The starting design is a 74-residue minibinder whose three helices sit against the beta subunit of methionyl-tRNA synthetase from the Microgenomates group.

Starting binder: DPITLEEFLELMREYAEKTLRRIEEEAKDDPERAAEILRIAIRVAKVLIEDYKEGGEEGNGKEIRDNLKQLIKN

Target: MDTVTFQEFQKLNIRVGTIKHVSLPEGSEKLYRLKVDCGEEWGVRIVFAGIKNFYSQEELMGKQIVVLVNLASKKFFNEESGGMLLAADEDGRPIFLQPEKPVKNGVKVR

Backbone model:
């Protein structure tokens, strides 16, 4: 059984950001490179996501999404990631989590 | 590498023209898809306009140009 305390959950820095740029790194089959505007405090974040087979660039640009910005950094294509997007995993199909209404970039998700 | 207003508007026009052709092609058989294409295009255009206003002529013009060219190509 794996419960988490409220204090453990509070360690996660989860923010809303807007996708501003989408590219496919050279040699990548499934990973898009996303630039996500997470507001003035948390900045523009580079996020790598294995969603190429599910979404086009057009479908992604301008979407607000939910980003964990304090994940330990990891390198993809010799570039450090600045976070991870959160999505519902419906049998391997990623469905984005989004604010019900547009909000300011950088708003905390708690 | 900056992007001039003239170049930005020309690329936006190309994107808009491509989008309108897609909408016309879809509207006959799938009007809900045509409406979705329009909704997406408006959202994308807003992002690009905001990017241009925030510094296209000074600093982020290459990224804006590349973004638009990719959208037109797709």
């Amino acid at each position: 059984m794996d419960t988490v305390t409220f204090q453990e959950f509070q360690k996660l820095n989860i923010r809303v950001g807007t996708i501003k740029h989408v590219s496919l790194p050279e040699g990548s089959e499934k990973l898009y490179r996303l630039k996500v505007d997470c507001g003035e405090e948390w900045g523009v974040r580079i996020v790598f996501a294995g969603i190429k087979n599910f979404y086009s660039q057009e479908e992604l640009m301008g979407k607000q999404i939910v980003v964990l910005v304090n994940l330990a950094s990891k390198k993809f294509f010799n570039e450090e990631s600045g976070g991870m997007l959160l999505a519902a995993d419906e049998d391997g199909r990623p469905i984005f989590l989004q604010p019900e209404k547009p909000v300011k970039n950088g708003v905390k998700v708690r | 590498d900056p992007i001039t207003l003239e170049e930005f508007l020309e690329l936006m026009r190309e994107y808009a023209e491509k989008t309108l052709r897609r909408i016309e092609e879809e509207a006959k058989d799938d009007p809900e898809r045509a409406a979705e294409i329009l909704r997406i295009a408006i959202r994308v255009a807003k992002v690009l306009i905001e990017d241009y206003k925030e510094g296209g002529e000074e600093g982020n013009g290459k990224e804006i140009r590349d973004n638009l060219k990719q959208l037109i190509k797709n």

Every complex here is a computed model, and every binding outcome is a prediction, not a measurement.

The binder gathers around target E58, on a short helix, and M61, in the loop just after it. Binder Y15 and R22 reach E58 from helix 1. Along helix 2, I40, V44, V47 and L48 supply nonpolar packing, R43 hydrogen-bonds to the target backbone, and E50 and D51 form salt bridges with target K20. On helix 3, E63, N67 and L71 face a patch that includes target H21, K35 and Q57. Each mutant is made from and compared with the working design, the best one so far.

## Positions 15, 51 and 63

Suppose you are considering a mutant with Y to S at position 15, D to F at position 51 and E to Q at position 63. Should you expect better or worse binding? Far worse; predicted binding drops sharply.

The mutations remove side chains that hydrogen-bond to target E58 and pair with the charges of K20 and K35. The mutant cannot be placed reliably on the target, and no single mutation can be blamed.

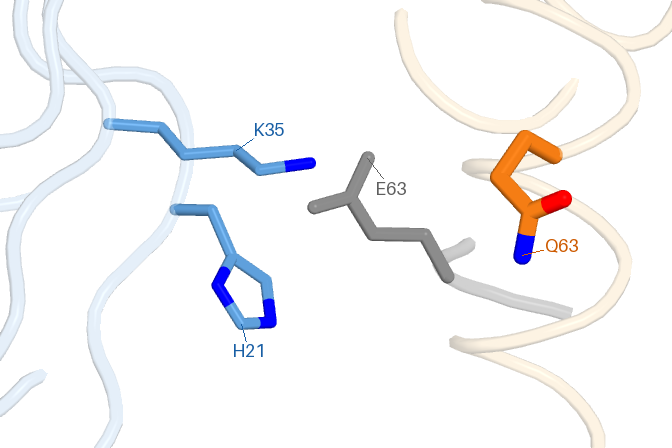
E to Q at position 63 near target H21 and K35, with the mutant laid onto the earlier pose, the old side chain gray, the new one orange and target residues blue. The close-ups each come from a single predicted structure, whose polar contacts are dashed; the text follows the consensus of the predictions, so the two can differ.

## Serine at 51

Does D to S at position 51 cost the binder affinity? No, predicted affinity is preserved.

The salt bridge to target K20 gives way to a glancing contact, which suggests that this bridge adds little, perhaps because binder E50 already pairs with that lysine. The working design keeps D51.

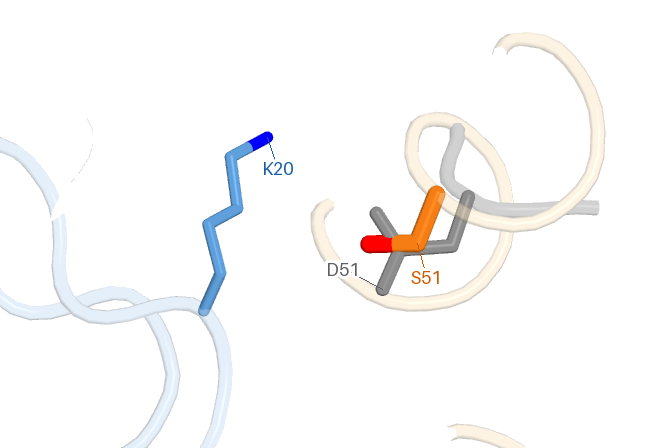
D to S at position 51, beside target K20.

## Tryptophan at 67

Does the binder bind better with N to W at position 67? No, it is predicted to bind worse.

Asparagine lies against target H21 and M61 and hydrogen-bonds to Q57. Tryptophan engages only H21, though it does hydrogen-bond there. Binder L48 also loses target M61, and binder R43 loses a backbone hydrogen bond, so the large ring may disturb the wider fit.

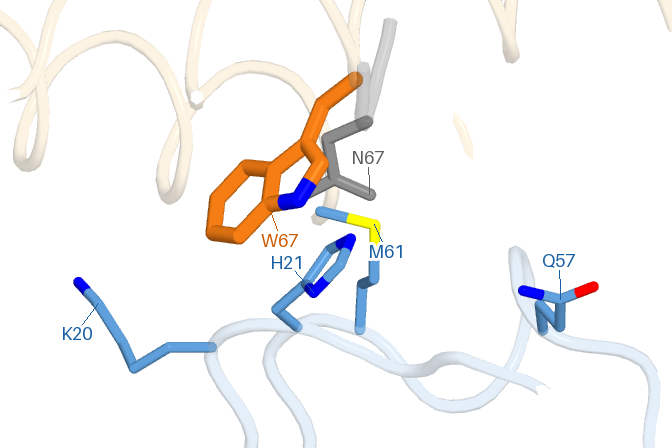
N to W at position 67, among target K20, H21, Q57 and M61.

## Positions 21, 38 and 70

Would a mutant with R to K at position 21, L to I at position 38 and Q to D at position 70 bind better or worse? Neither; the prediction is about the same.

Binder positions 21 and 38 make no lasting contact with the target, and position 70 only grazes target Q57, before and after. None of these mutations is kept.

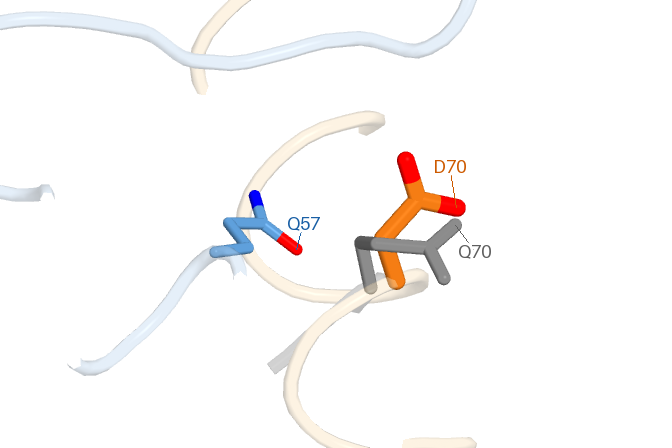
Q to D at position 70, near target Q57.

## Positions 22, 51 and 71

Is affinity lost with R to A at position 22, D to T at position 51 and L to K at position 71? Yes, the predicted loss is large.

The side chains that form salt bridges with target E58 and K20 are gone, and a charge replaces the leucine resting on target Q57, E58 and M61. Burying lysine there could be costly, but the mutant has no dependable pose, and the three effects cannot be separated.

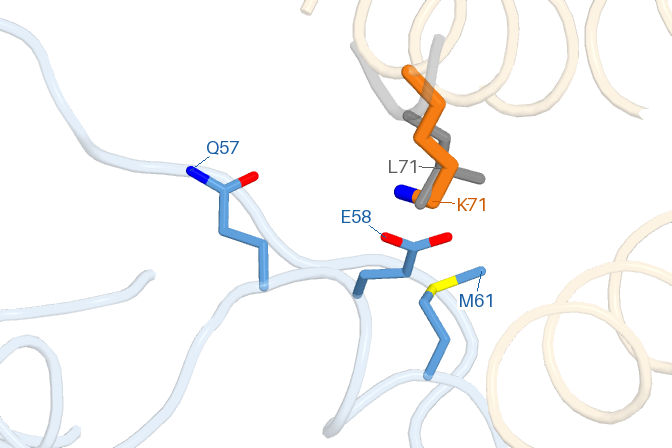
L to K at position 71, with target Q57, E58 and M61.

## Arginine at 63

Does E to R at position 63 improve binding? No, computed binding is about the same.

Arginine still lies against target H21, but the salt bridge with K35 becomes a meeting of like charges. A new bridge from binder E54 to target K20 may help compensate. The working design keeps E63.

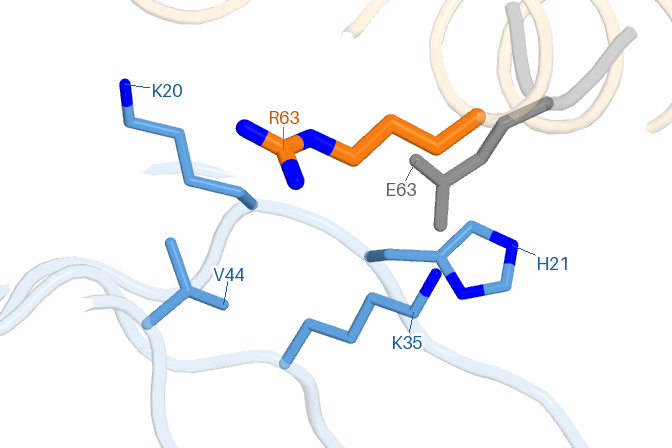
E to R at position 63, with target K20, H21 and K35.

## Aspartate at 67

If you ordered the mutant with N to D at position 67, should you expect better or worse binding? Better; predicted binding improves.

Aspartate keeps the hydrogen bond to target Q57 and the contact with M61, and adds a hydrogen bond to H21. It has nearly the shape of asparagine but accepts hydrogen bonds at both tips, which plausibly suits this space. This mutant becomes the working design.

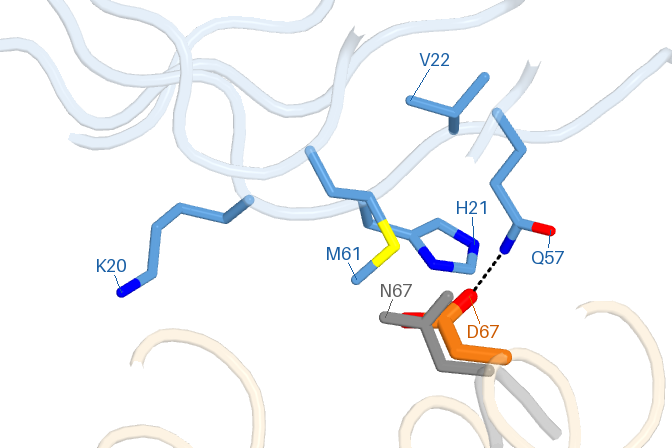
N to D at position 67, with target H21, Q57 and M61.

## Asparagine at 51

Does the binder lose affinity with D to N at position 51? No, it gains predicted affinity.

The salt bridge is replaced by hydrogen bonds to both the side chain and the backbone of target K20. An amide can donate as well as accept, so it probably grips this residue in a way that aspartate and serine do not. N51 joins D67 in the working design.

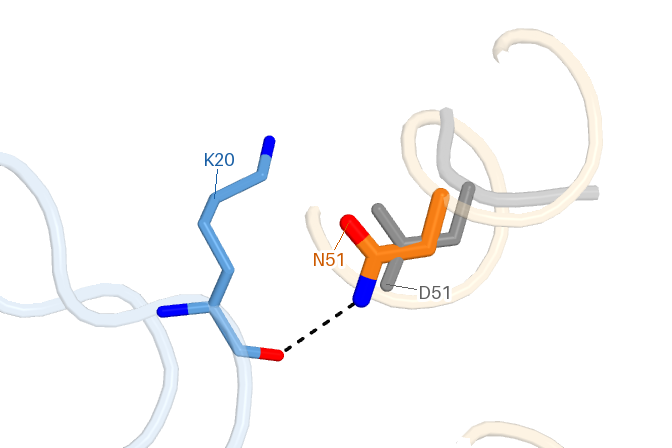
D to N at position 51, beside target K20.

## Glutamate at 67

Is binding better with D to E at position 67? No, the modelled binding is worse.

Glutamate still touches target H21 and M61, but trades the hydrogen bonds to H21 and Q57 for one to the backbone of V22. With the charge unchanged, the extra length is the likely problem. D67 stays.

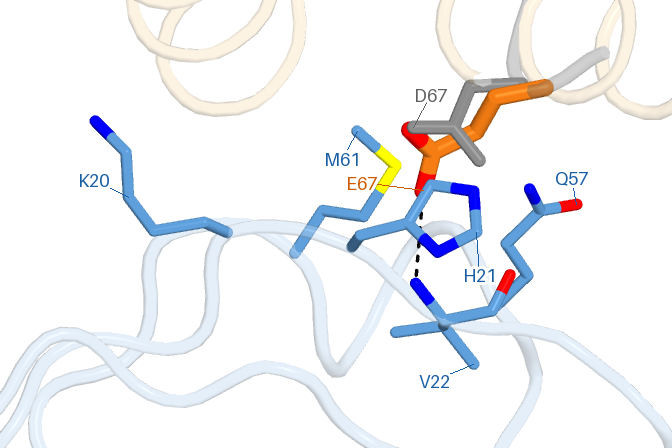
D to E at position 67, among target H21, V22, Q57 and M61.

## Glutamine at 51

Would N to Q at position 51 give you a stronger or a weaker binder? Weaker; predicted binding drops.

Glutamine keeps the hydrogen bond to the backbone of target K20 but misses its side chain, while binder D67 loses its packing against target H21 and M61. The amide seems to need asparagine's shorter reach, and N51 stays.

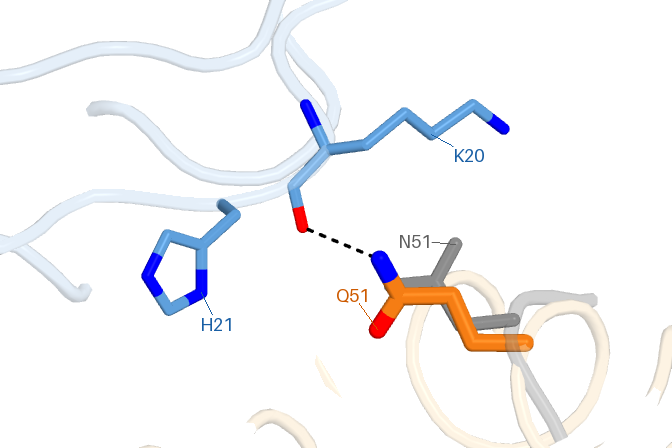
N to Q at position 51, with target K20 and H21.

## Positions 20, 70 and 71

Does affinity fall with L to M at position 20, Q to H at position 70 and L to F at position 71? No, predicted affinity rises.

In the working design, L71 touches target Q57 and E58 but no longer M61. Phenylalanine reaches all three, although binder V44 loses its own contact with M61. Binder position 70 rests on Q57 before and after, and position 20 has no steady contact. The broad ring of F71 is a plausible contributor, but no mutant isolates it. All three mutations are carried forward.

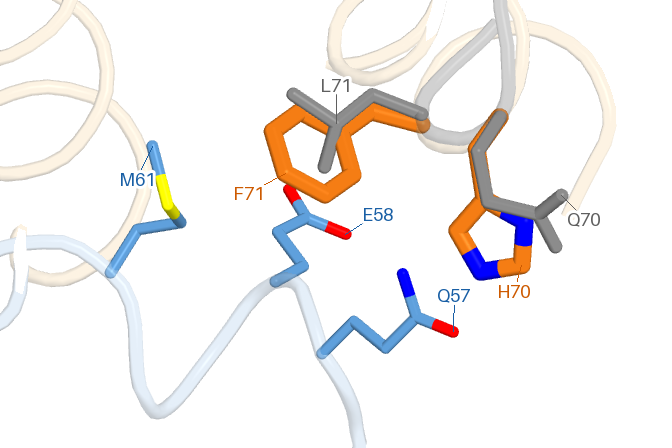
L to F at position 71 and Q to H at position 70, with target Q57, E58 and M61.

## Lysine at 70

Does the binder do better with H to K at position 70? No, it is expected to bind worse.

Lysine stays against target Q57 and even adds a hydrogen bond to it, so the contacts do not explain the drop. H70 stays.

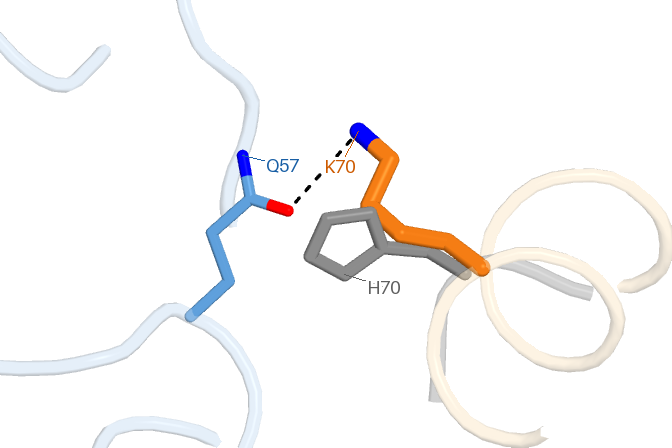
H to K at position 70, beside target Q57.

## Arginine at 15

You are weighing a mutant with Y to R at position 15. Does it bind better or worse? Far worse; computed binding falls steeply.

Tyrosine both lies against target E58 and hydrogen-bonds to it, whereas arginine offers only a salt bridge. Binder R43 and V47 also lose packing against target K63 and G62, respectively. An opposite charge apparently cannot replace the fit of the ring.

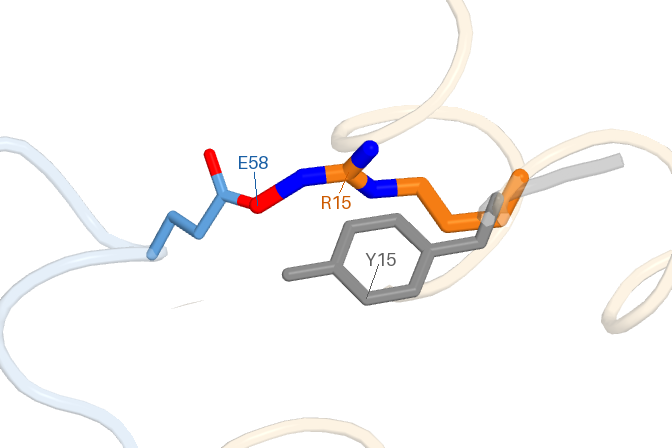
Y to R at position 15, beside target E58.

## Lysine at 22

Is any affinity lost with R to K at position 22? No, predicted affinity is roughly preserved.

The salt bridge to target E58 disappears, and lysine finds no lasting partner. This suggests that E58 matters more as a surface to fit against than as a charge to neutralize. With nothing gained, R22 stays.

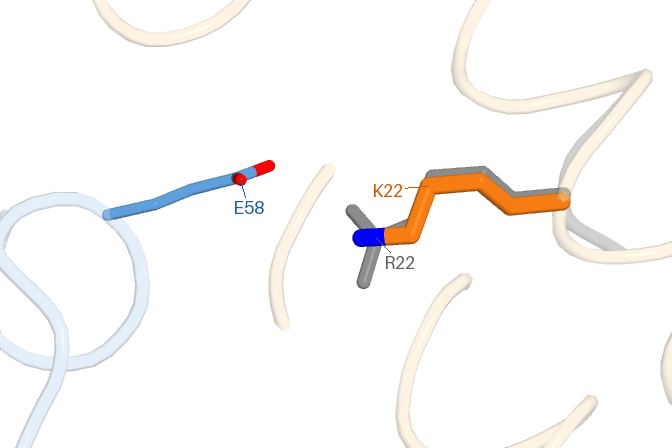
R to K at position 22, with target E58.

## Tryptophan at 70

Does H to W at position 70 strengthen binding? No, predicted binding is far worse.

Despite its size, tryptophan only brushes target Q57, where histidine sits closely. Binder helix 2 also loses some packing against target G62 and K63, hinting that the bulk shifts how the binder sits.

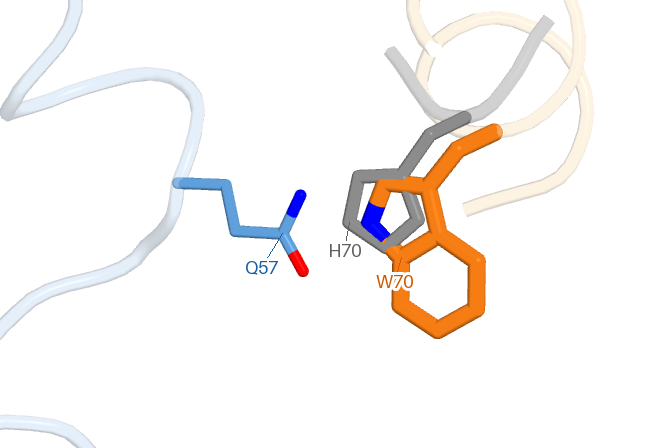
H to W at position 70, near target Q57.

## Aspartate at 70

Would you get better or worse binding from H to D at position 70? Worse; modelled binding drops.

Aspartate hardly reaches target Q57. It is tolerated in the earlier triple mutant, but there it replaces a glutamine that also only grazes Q57. Here it gives up histidine's closer contact, which may explain the difference.

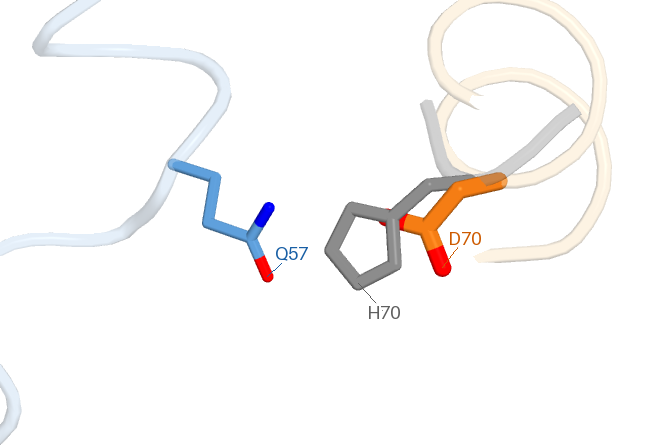
H to D at position 70, near target Q57.

## Leucine at 47

Does V to L at position 47 cost affinity? Yes, predicted affinity is lost.

Valine touches target K20, M61 and G62, and leucine keeps only the first two. Binder L48 also loses M61, and binder E50 and E54 lose their salt bridges to K20. The longer side chain probably wedges helix 2 away from the target.

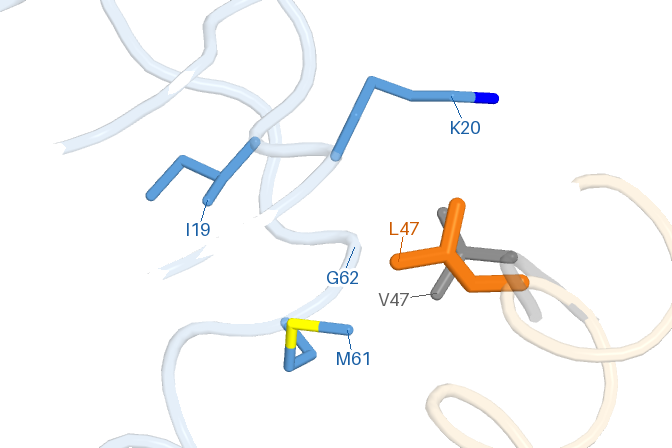
V to L at position 47, among target I19, K20, M61 and G62.

## What this target wants

The best design carries L to M at position 20, D to N at position 51, N to D at position 67, Q to H at position 70 and L to F at position 71. It is predicted to bind far better than the starting design, through a confidently modelled interface.

Final binder: DPITLEEFLELMREYAEKTMRRIEEEAKDDPERAAEILRIAIRVAKVLIENYKEGGEEGNGKEIRDDLKHFIKN

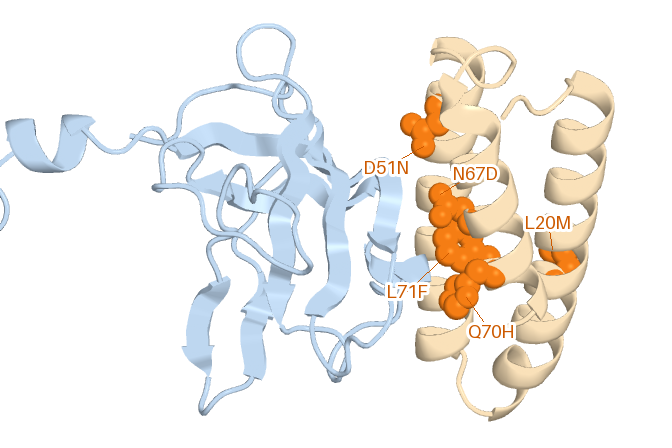
The whole final complex, with the target pale blue, the binder pale orange and side chains that differ from the start as orange spheres.

The predictions favor a close fit around target E58 and M61. On the binder, that means tyrosine at 15 to pack and hydrogen-bond, and a compact valine at 47, with I40, R43, V44 and L48 as untested supporting contacts. Phenylalanine at 71 and histidine at 70 cover target Q57, though their predicted benefit appears as part of a group of mutations.

Beside this patch, the predictions favor short polar side chains on the binder: asparagine at 51 for the backbone and side chain of target K20, and aspartate at 67 for target H21, the hydrogen bond it retains in the final design. The salt bridges from binder positions 22 and 63 each appear dispensable.

They disfavor lengthening the side chains at 47, 51 or 67, placing tryptophan at 67 or 70, and exchanging the ring of Y15 or H70 for a charged side chain. In these models, a side chain's length and shape generally count for more than an added charge pair.